The target is the 16S rRNA (guanine(966)-N(2))-methyltransferase RsmD from Spirochaetales: MRVTGGKYKGYNIKCPPGEIRPTMDMVRESLFSIIDSELQGGTFLDLFGGSGIMSIEAVSRGAAKAVLIEKDKLKIPVILENLSICSEKSIFCHFISAELYLKRAKDSFDIIYCDPPFNYNHHIDLLKTFAEGKILNPGGLVLMHHPKEKPLPEILGKLKKIDTKKYGRSILDFYQG

The starting design is a 70-residue minibinder: NEVFEEALELLAALGEEVDENPDKDDKERFAEIKLILERLKKKGEISEKEYRILIYYLQQRKDYLEEKNQ

The two are predicted to dock like this:
Amino acid sequence: MRVTGGKYKGYNIKCPPGEIRPTMDMVRESLFSIIDSELQGGTFLDLFGGSGIMSIEAVSRGAAKAVLIEKDKLKIPVILENLSICSEKSIFCHFISAELYLKRAKDSFDIIYCDPPFNYNHHIDLLKTFAEGKILNPGGLVLMHHPKEKPLPEILGKLKKIDTKKYGRSILDFYQG
Amino acid sequence: NEVFEEALELLAALGEEVDENPDKDDKERFAEIKLILERLKKKGEISEKEYRILIYYLQQRKDYLEEKNQ
């Protein structure tokens, strides 16, 4: 994988163990182009961190801070290697479950990115947490990947779906709070 | 490397403990861990690359604690 834009453009990012099909460079480039104005100077949360690529892209492109969450301990060495290669100091890692992080977190974010594993079944619970809590800043965005077989509502509390992109069997919904 | 993996898991657990229950002695705990990591590298129990990863993470957790205390 390569960083597609900003100050780390062209940096090579290693895939963690067990990752068969990483997010395509073109998909990441398109996504960050869409959210560019909201990203500048803002705070970015990656609840299912994977390789760290999304947090790196965010800070590379102008986010002031990123937080990534990854519960799979096998990914820790690769994530930290990727961040250290970039000499990145504005990305913070928590190696716990997304649910535990959301339960105790006191930080708030302008953009929340969720790319859960394909067999994940708690998308609605996550959206409720973002709609009801303080973790999403006013007017902030939630980007939620889900299988097309698990459709998500147009409106949930203060969250309104404002855009949808399709990437094969995966759907990326954009919610604004 | 089993020593590296154990050190990384302990640092991750410490980081989450410190985030949940900050203590005035946490800065000194991080300094003590740094010395332990230096000793492990000098003895060859972890590689230079493994040491750099552990130090990067230790510094990240220290910086995060300092940010929260401001």

The site spans a target helix bearing Ile76, Pro77 and Leu80, a strand running through Phe92 and His94, and charged residues including Lys65, Arg104 and Asp107. The binder meets it with helices 1 and 3. All structures and effects on binding here are computed judgments about a modelled interface, not measurements. Each candidate is made from, and compared with, the best design so far, called the reference.

What does Ile53→Leu/Gln60→Asn do in binder helix 3?

Prediction: The pair is expected to enhance affinity and becomes the reference. Leu53 keeps the contact with target Leu80 and also reaches Glu81. Asn60, like the longer glutamine, hydrogen-bonds to the target backbone at Ile91 and Cys93 and touches Phe92, though it stops packing against Cys93. Both mutations preserve chemistry while changing shape, and either could supply the gain.

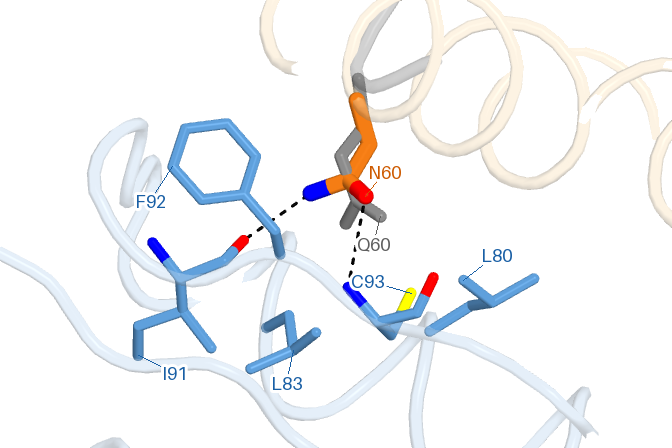
Gln60→Asn near target Ile91, Phe92 and Cys93, with the old side chain gray, the new one orange and target residues blue. Each close-up shows one of several predicted models, with close polar atoms joined by dashes; a bond that most other predictions lack is treated as absent in the text.

How does Glu16→Tyr fare in binder helix 1?

Prediction: It is expected to reduce affinity. Glu16 hydrogen-bonds to target His94, rests against Ile96 and forms a salt bridge with Arg104. Tyrosine cannot be placed reliably, but a bulky neutral ring plausibly suits these polar partners less well than a carboxylate.

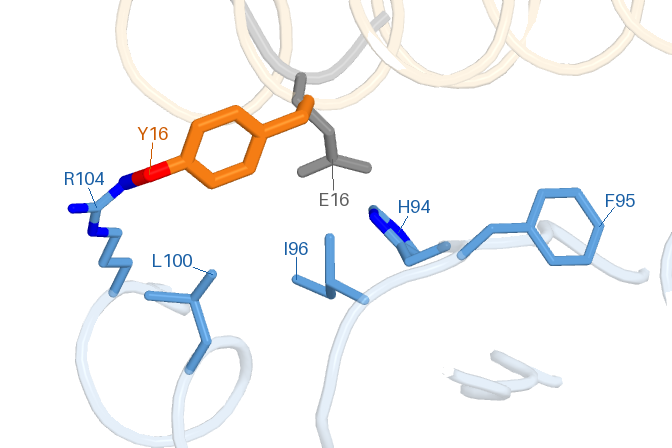
Glu16→Tyr beside target His94, Ile96 and Arg104.

What follows from Glu16→Met/Tyr56→Ser/Arg61→Pro/Glu67→Lys, spread over both contact helices?

Prediction: A large reduction in affinity is expected, with no dependable bound arrangement. Methionine cannot reproduce the polar bonds of binder Glu16. Serine removes a ring that covers target Leu80, Leu83 and Ser84 and bonds to the Glu88 backbone. Proline gives up a hydrogen bond to target His94 and may distort helix 3, while lysine reverses the charge facing target Lys65. Their separate costs are unknown.

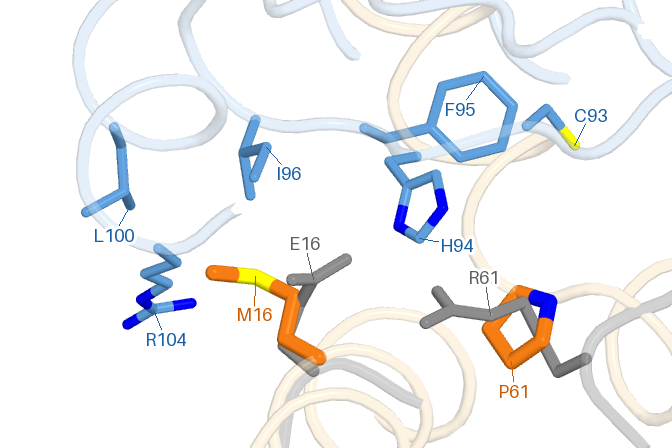
Glu16→Met/Arg61→Pro near target Cys93, His94 and Arg104, with the candidate laid onto the reference's pose.

What happens with Tyr64→Leu, toward the end of binder helix 3?

Prediction: This single mutation is expected to reduce affinity sharply. Tyr64 lies against target Phe92 and His94 and hydrogen-bonds to Asp107. The new contacts are uncertain, but leucine has neither a ring nor a polar tip, suggesting that hydrophobic bulk alone is insufficient here.

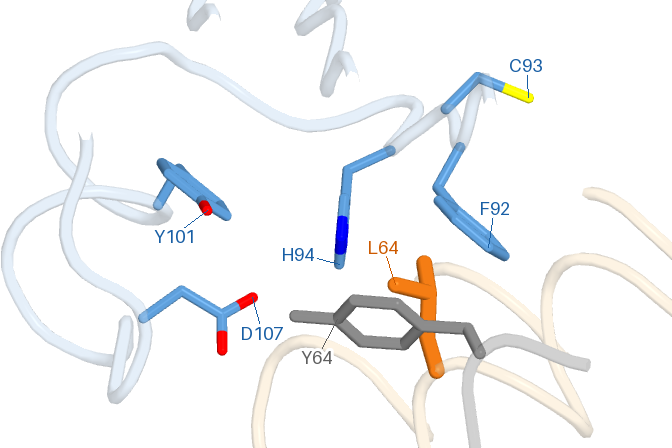
Tyr64→Leu beside target Phe92, His94 and Asp107.

How does Glu20→Asp/Leu53→Lys compare with the reference?

Prediction: Affinity is expected to fall. Binder Glu20 only grazes target Arg104, whereas binder Leu53 sits against target Leu80 and Glu81. Lysine might pair with that glutamate, but it would also bring charge to a hydrophobic contact. This explanation is tentative, since the candidate's placement is unresolved and the shorter acid may contribute.

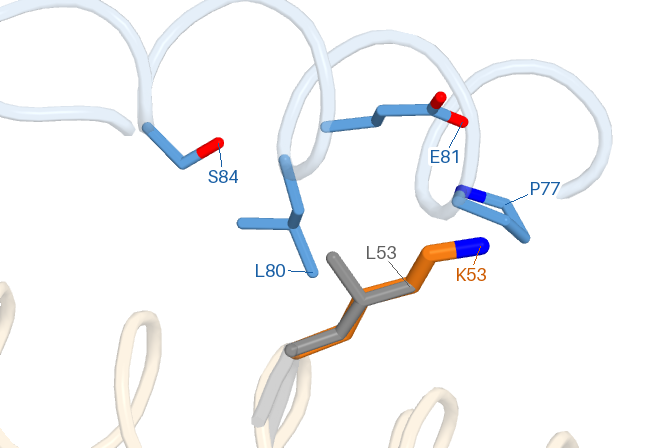
Leu53→Lys near target Pro77, Leu80 and Glu81.

What is the effect of Leu8→Trp/Glu67→Val, near opposite ends of the binder chain?

Prediction: Together they are expected to reduce affinity, and the model does not settle on a trustworthy complex. Tryptophan may be too large where leucine meets target Ile76. Valine cannot retain glutamate's salt bridge to target Lys65 and may lose its contact with Phe92. Either change could be responsible.

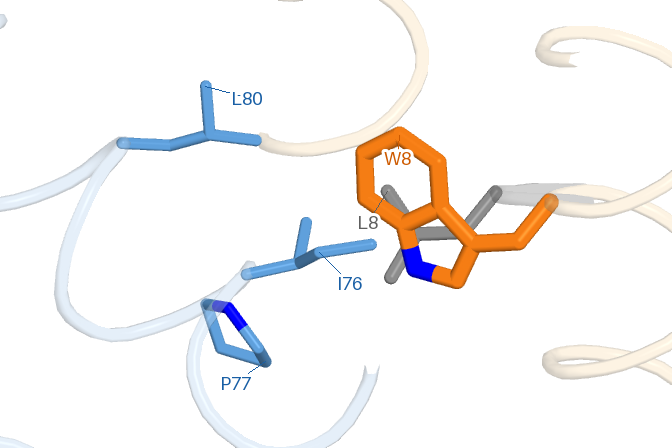
Leu8→Trp beside target Ile76, Pro77 and Leu80.

What about Leu8→Val alone?

Prediction: Affinity is expected to stay about the same, so the reference is kept. The smaller hydrophobic side chain still reaches target Ile76. Elsewhere, binder Glu16 loses its salt bridge to target Arg104, and binder Asp19 its hydrogen bond to target His94, without an evident net cost.

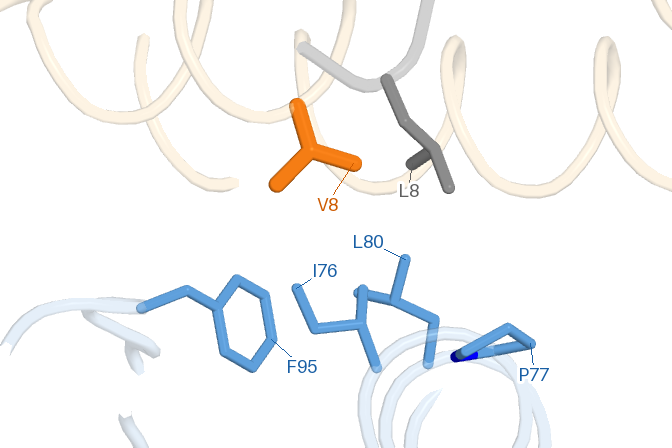
Leu8→Val with target Ile76, Pro77, Leu80 and Phe95.

How does binder helix 3 respond to Tyr57→Glu/Asp63→Trp?

Prediction: The candidate is expected to lose a great deal of affinity. Tyr57 nestles against target Leu80, Cys93 and Phe95, while binder Asp63 scarcely meets target Phe92. Replacing a ring with a charge on that nonpolar patch is a likely cost, although the new geometry is uncertain and tryptophan may share the blame.

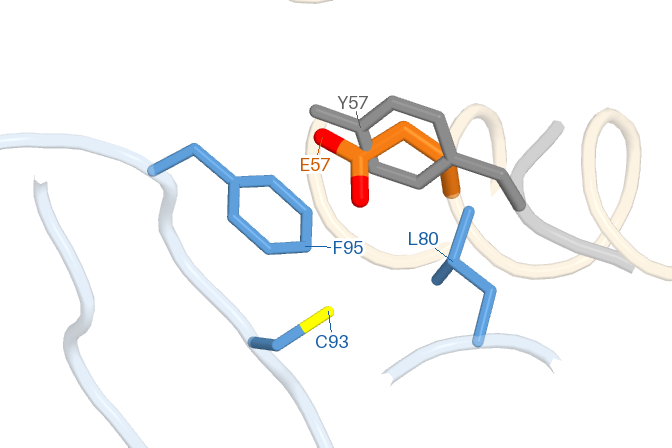
Tyr57→Glu beside target Leu80, Cys93 and Phe95.

What comes of Ala12→Ile in binder helix 1?

Prediction: It is expected to enhance affinity greatly and is carried forward. Alanine has no lasting target contact, but isoleucine reaches target Phe95, probably filling spare room beside the aromatic ring. Binder Leu53 also gains contact with target Pro77, while binder Glu16 loses its hydrogen bond to target His94. The added hydrophobic packing appears to outweigh that loss.

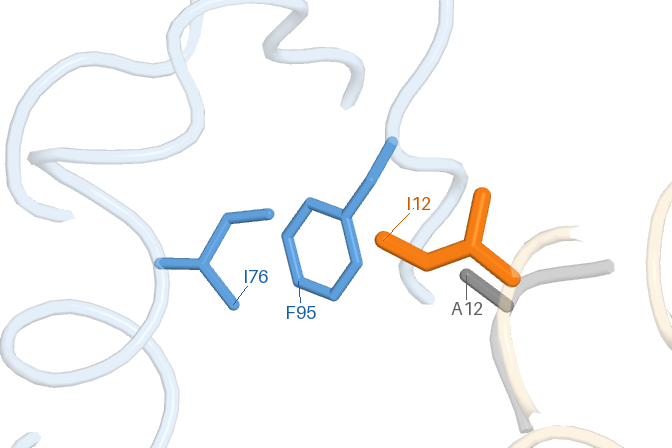
Ala12→Ile near target Ile76 and Phe95.

Does Tyr57→Phe, which removes a hydroxyl from the binder, alter the outcome?

Prediction: Essentially unchanged affinity is expected, and the reference keeps tyrosine. Both rings lie against target Leu80 and Phe95, suggesting that the ring matters more than its hydroxyl. The hydrogen bond from binder Arg61 to target His94 and the salt bridge from binder Lys68 to target Asp107 disappear with little overall effect.

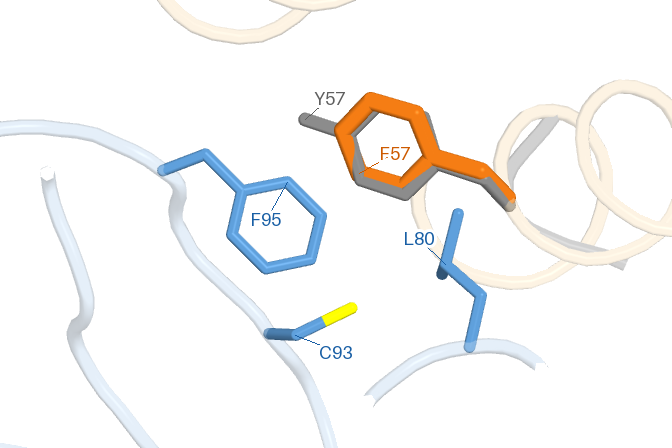
Tyr57→Phe beside target Leu80, Cys93 and Phe95.

Where does Glu16→Asp/Asp63→Lys leave the binder?

Prediction: These mutations are expected to reduce affinity. Asp16 preserves the salt bridge to target Arg104 but no longer touches Ile96, perhaps because it is shorter. Lys63 makes fuller contact with target Phe92 than aspartate does. Elsewhere, binder Leu53 parts from target Pro77, and binder Lys68 loses its salt bridge to target Asp107. The losses may together outweigh the new contact.

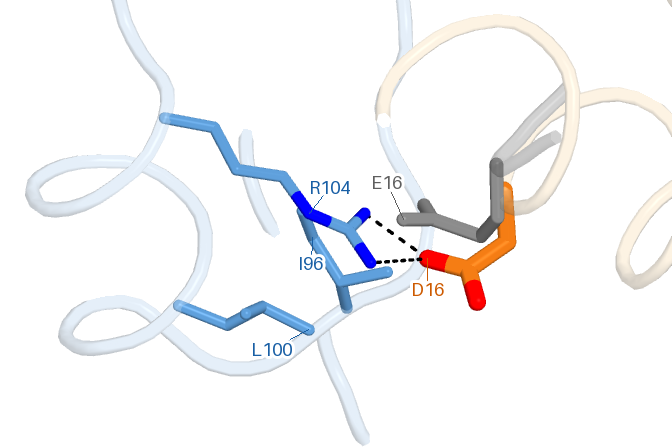
Glu16→Asp near target Ile96, Leu100 and Arg104.

What results from Val18→Ala/Glu20→Val/Asp23→Ser/Tyr64→Gln?

Prediction: Enhanced affinity is expected, and all four enter the reference. Binder positions 18, in helix 1, and 23, in a loop, have no consistent target contact before or after. Val20 replaces a salt bridge to target Arg104 with packing. Gln64 keeps contact with target Phe92 and hydrogen-bonds to His94, giving up tyrosine's packing against His94 and its contacts with Asp107. Binder Glu16 also regains its bond to target His94 and packs against it. A polar tip may explain why glutamine is accommodated at position 64 where leucine is not, but no single mutation can be credited.

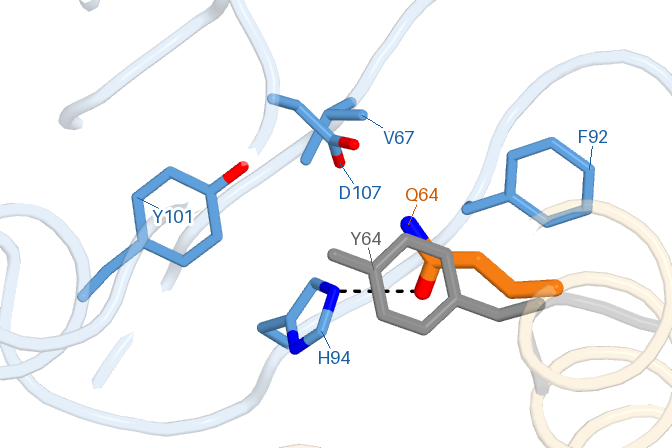
Tyr64→Gln among target Phe92, His94 and Asp107.

How does Glu16→Asp/Tyr57→Ile perform on this reference?

Prediction: Affinity is expected to drop steeply, and the binder's position becomes unclear. Glu16 engages target His94 and Ile96, which aspartate may struggle to reach. Branched isoleucine may also cover target Leu80 and Phe95 less well than tyrosine's flat ring. Both ideas fit the earlier candidates, though neither is isolated here.

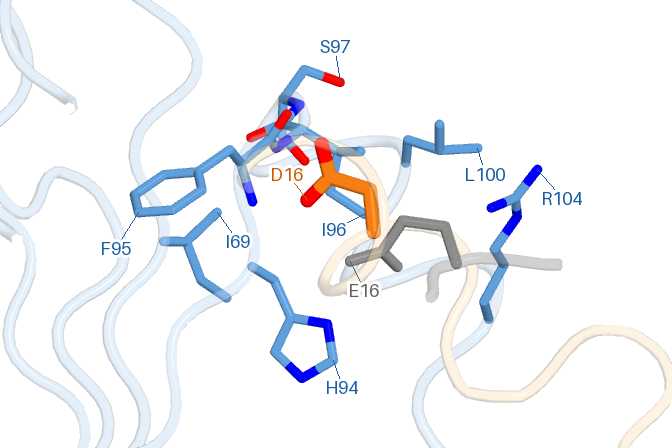
Glu16→Asp near target His94, Ile96 and Arg104, with the candidate superimposed on the reference's pose.

What does Val20→Ile/Glu45→Lys/Leu53→Ile/Gln64→Tyr bring?

Prediction: The set is expected to reduce affinity. Ile20 still touches target Arg104, and binder loop position 45 remains without a stable target partner. Tyr64 bonds to both target His94 and Asp107, and binder Lys49 gains packing against target Glu81. However, Ile53 loses target Pro77, and binder Glu16 stops packing against target His94. An added hydrogen bond apparently need not compensate for poorer fit elsewhere.

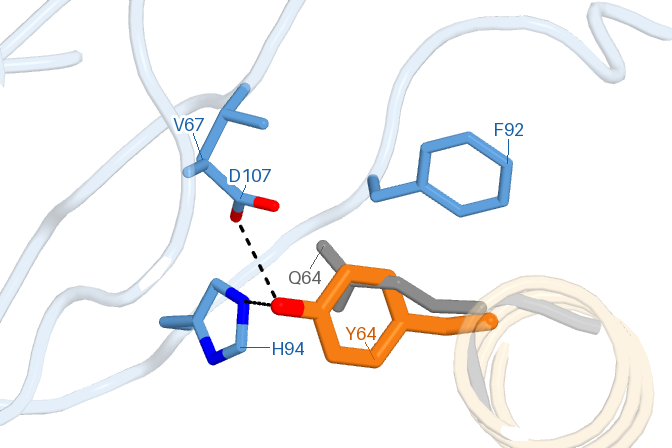
Gln64→Tyr with target Val67, Phe92, His94 and Asp107.

What happens with Glu9→Asp/Lys68→Arg, which preserves both binder charges?

Prediction: The pair is expected to enhance affinity and is kept. Asp9, in helix 1, maintains the salt bridge to target Lys73. In helix 3, Arg68 forms a salt bridge with target Asp107, which lysine only brushes, possibly because arginine's broad charged group meets the carboxylate more readily. Binder Asp19 and Val20 also gain backbone hydrogen bonds with target Lys106. The benefit cannot be divided between the two mutations.

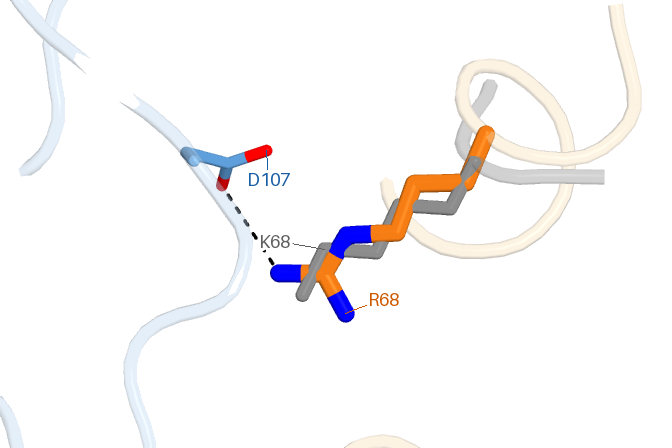
Lys68→Arg beside target Asp107.

This candidate is the best overall, with predicted affinity far above that of the start: NEVFEEALDLLIALGEEADVNPSKDDKERFAEIKLILERLKKKGEISEKEYRLLIYYLQNRKDQLEERNQ

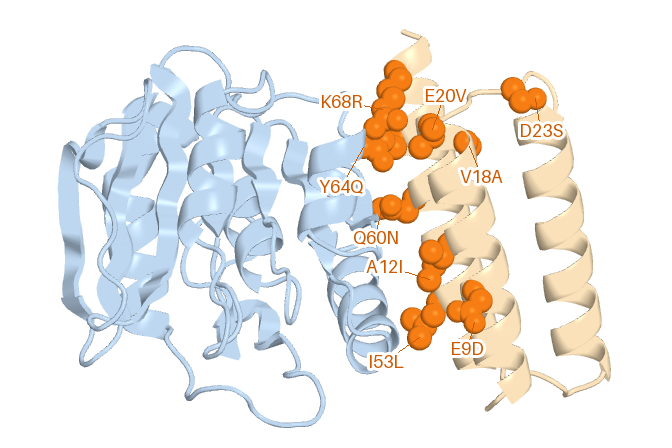
The whole final complex, with the target pale blue, the binder pale orange and side chains that differ from the start as orange spheres.

The predictions favor a binder that covers target Ile76, Pro77, Leu80 and Phe95 with well-fitted hydrophobic side chains. On the binder, that means Phe4, leucine or valine at 8, Leu53, Tyr56 and an aromatic ring at 57, along with Ile12, the clearest individual gain.

Along the target strand and nearby charges, they favor polar side chains of suitable reach. Binder Asn60 and Arg61 bond to the strand's backbone, binder Glu16 and Gln64 engage target His94, and binder Glu67 and Arg68 pair with target Lys65 and Asp107, respectively. A salt bridge to target Arg104 appears dispensable, with binder Val20 packing there instead.

The predictions most directly disfavor leucine at binder position 64 and tyrosine at 16. With less certainty, because these mutations come in groups, they also argue against shortening Glu16, removing the rings at 56 or 57, placing charge at 53 or 57, putting tryptophan at 8 or proline at 61, and giving up the acid at 67.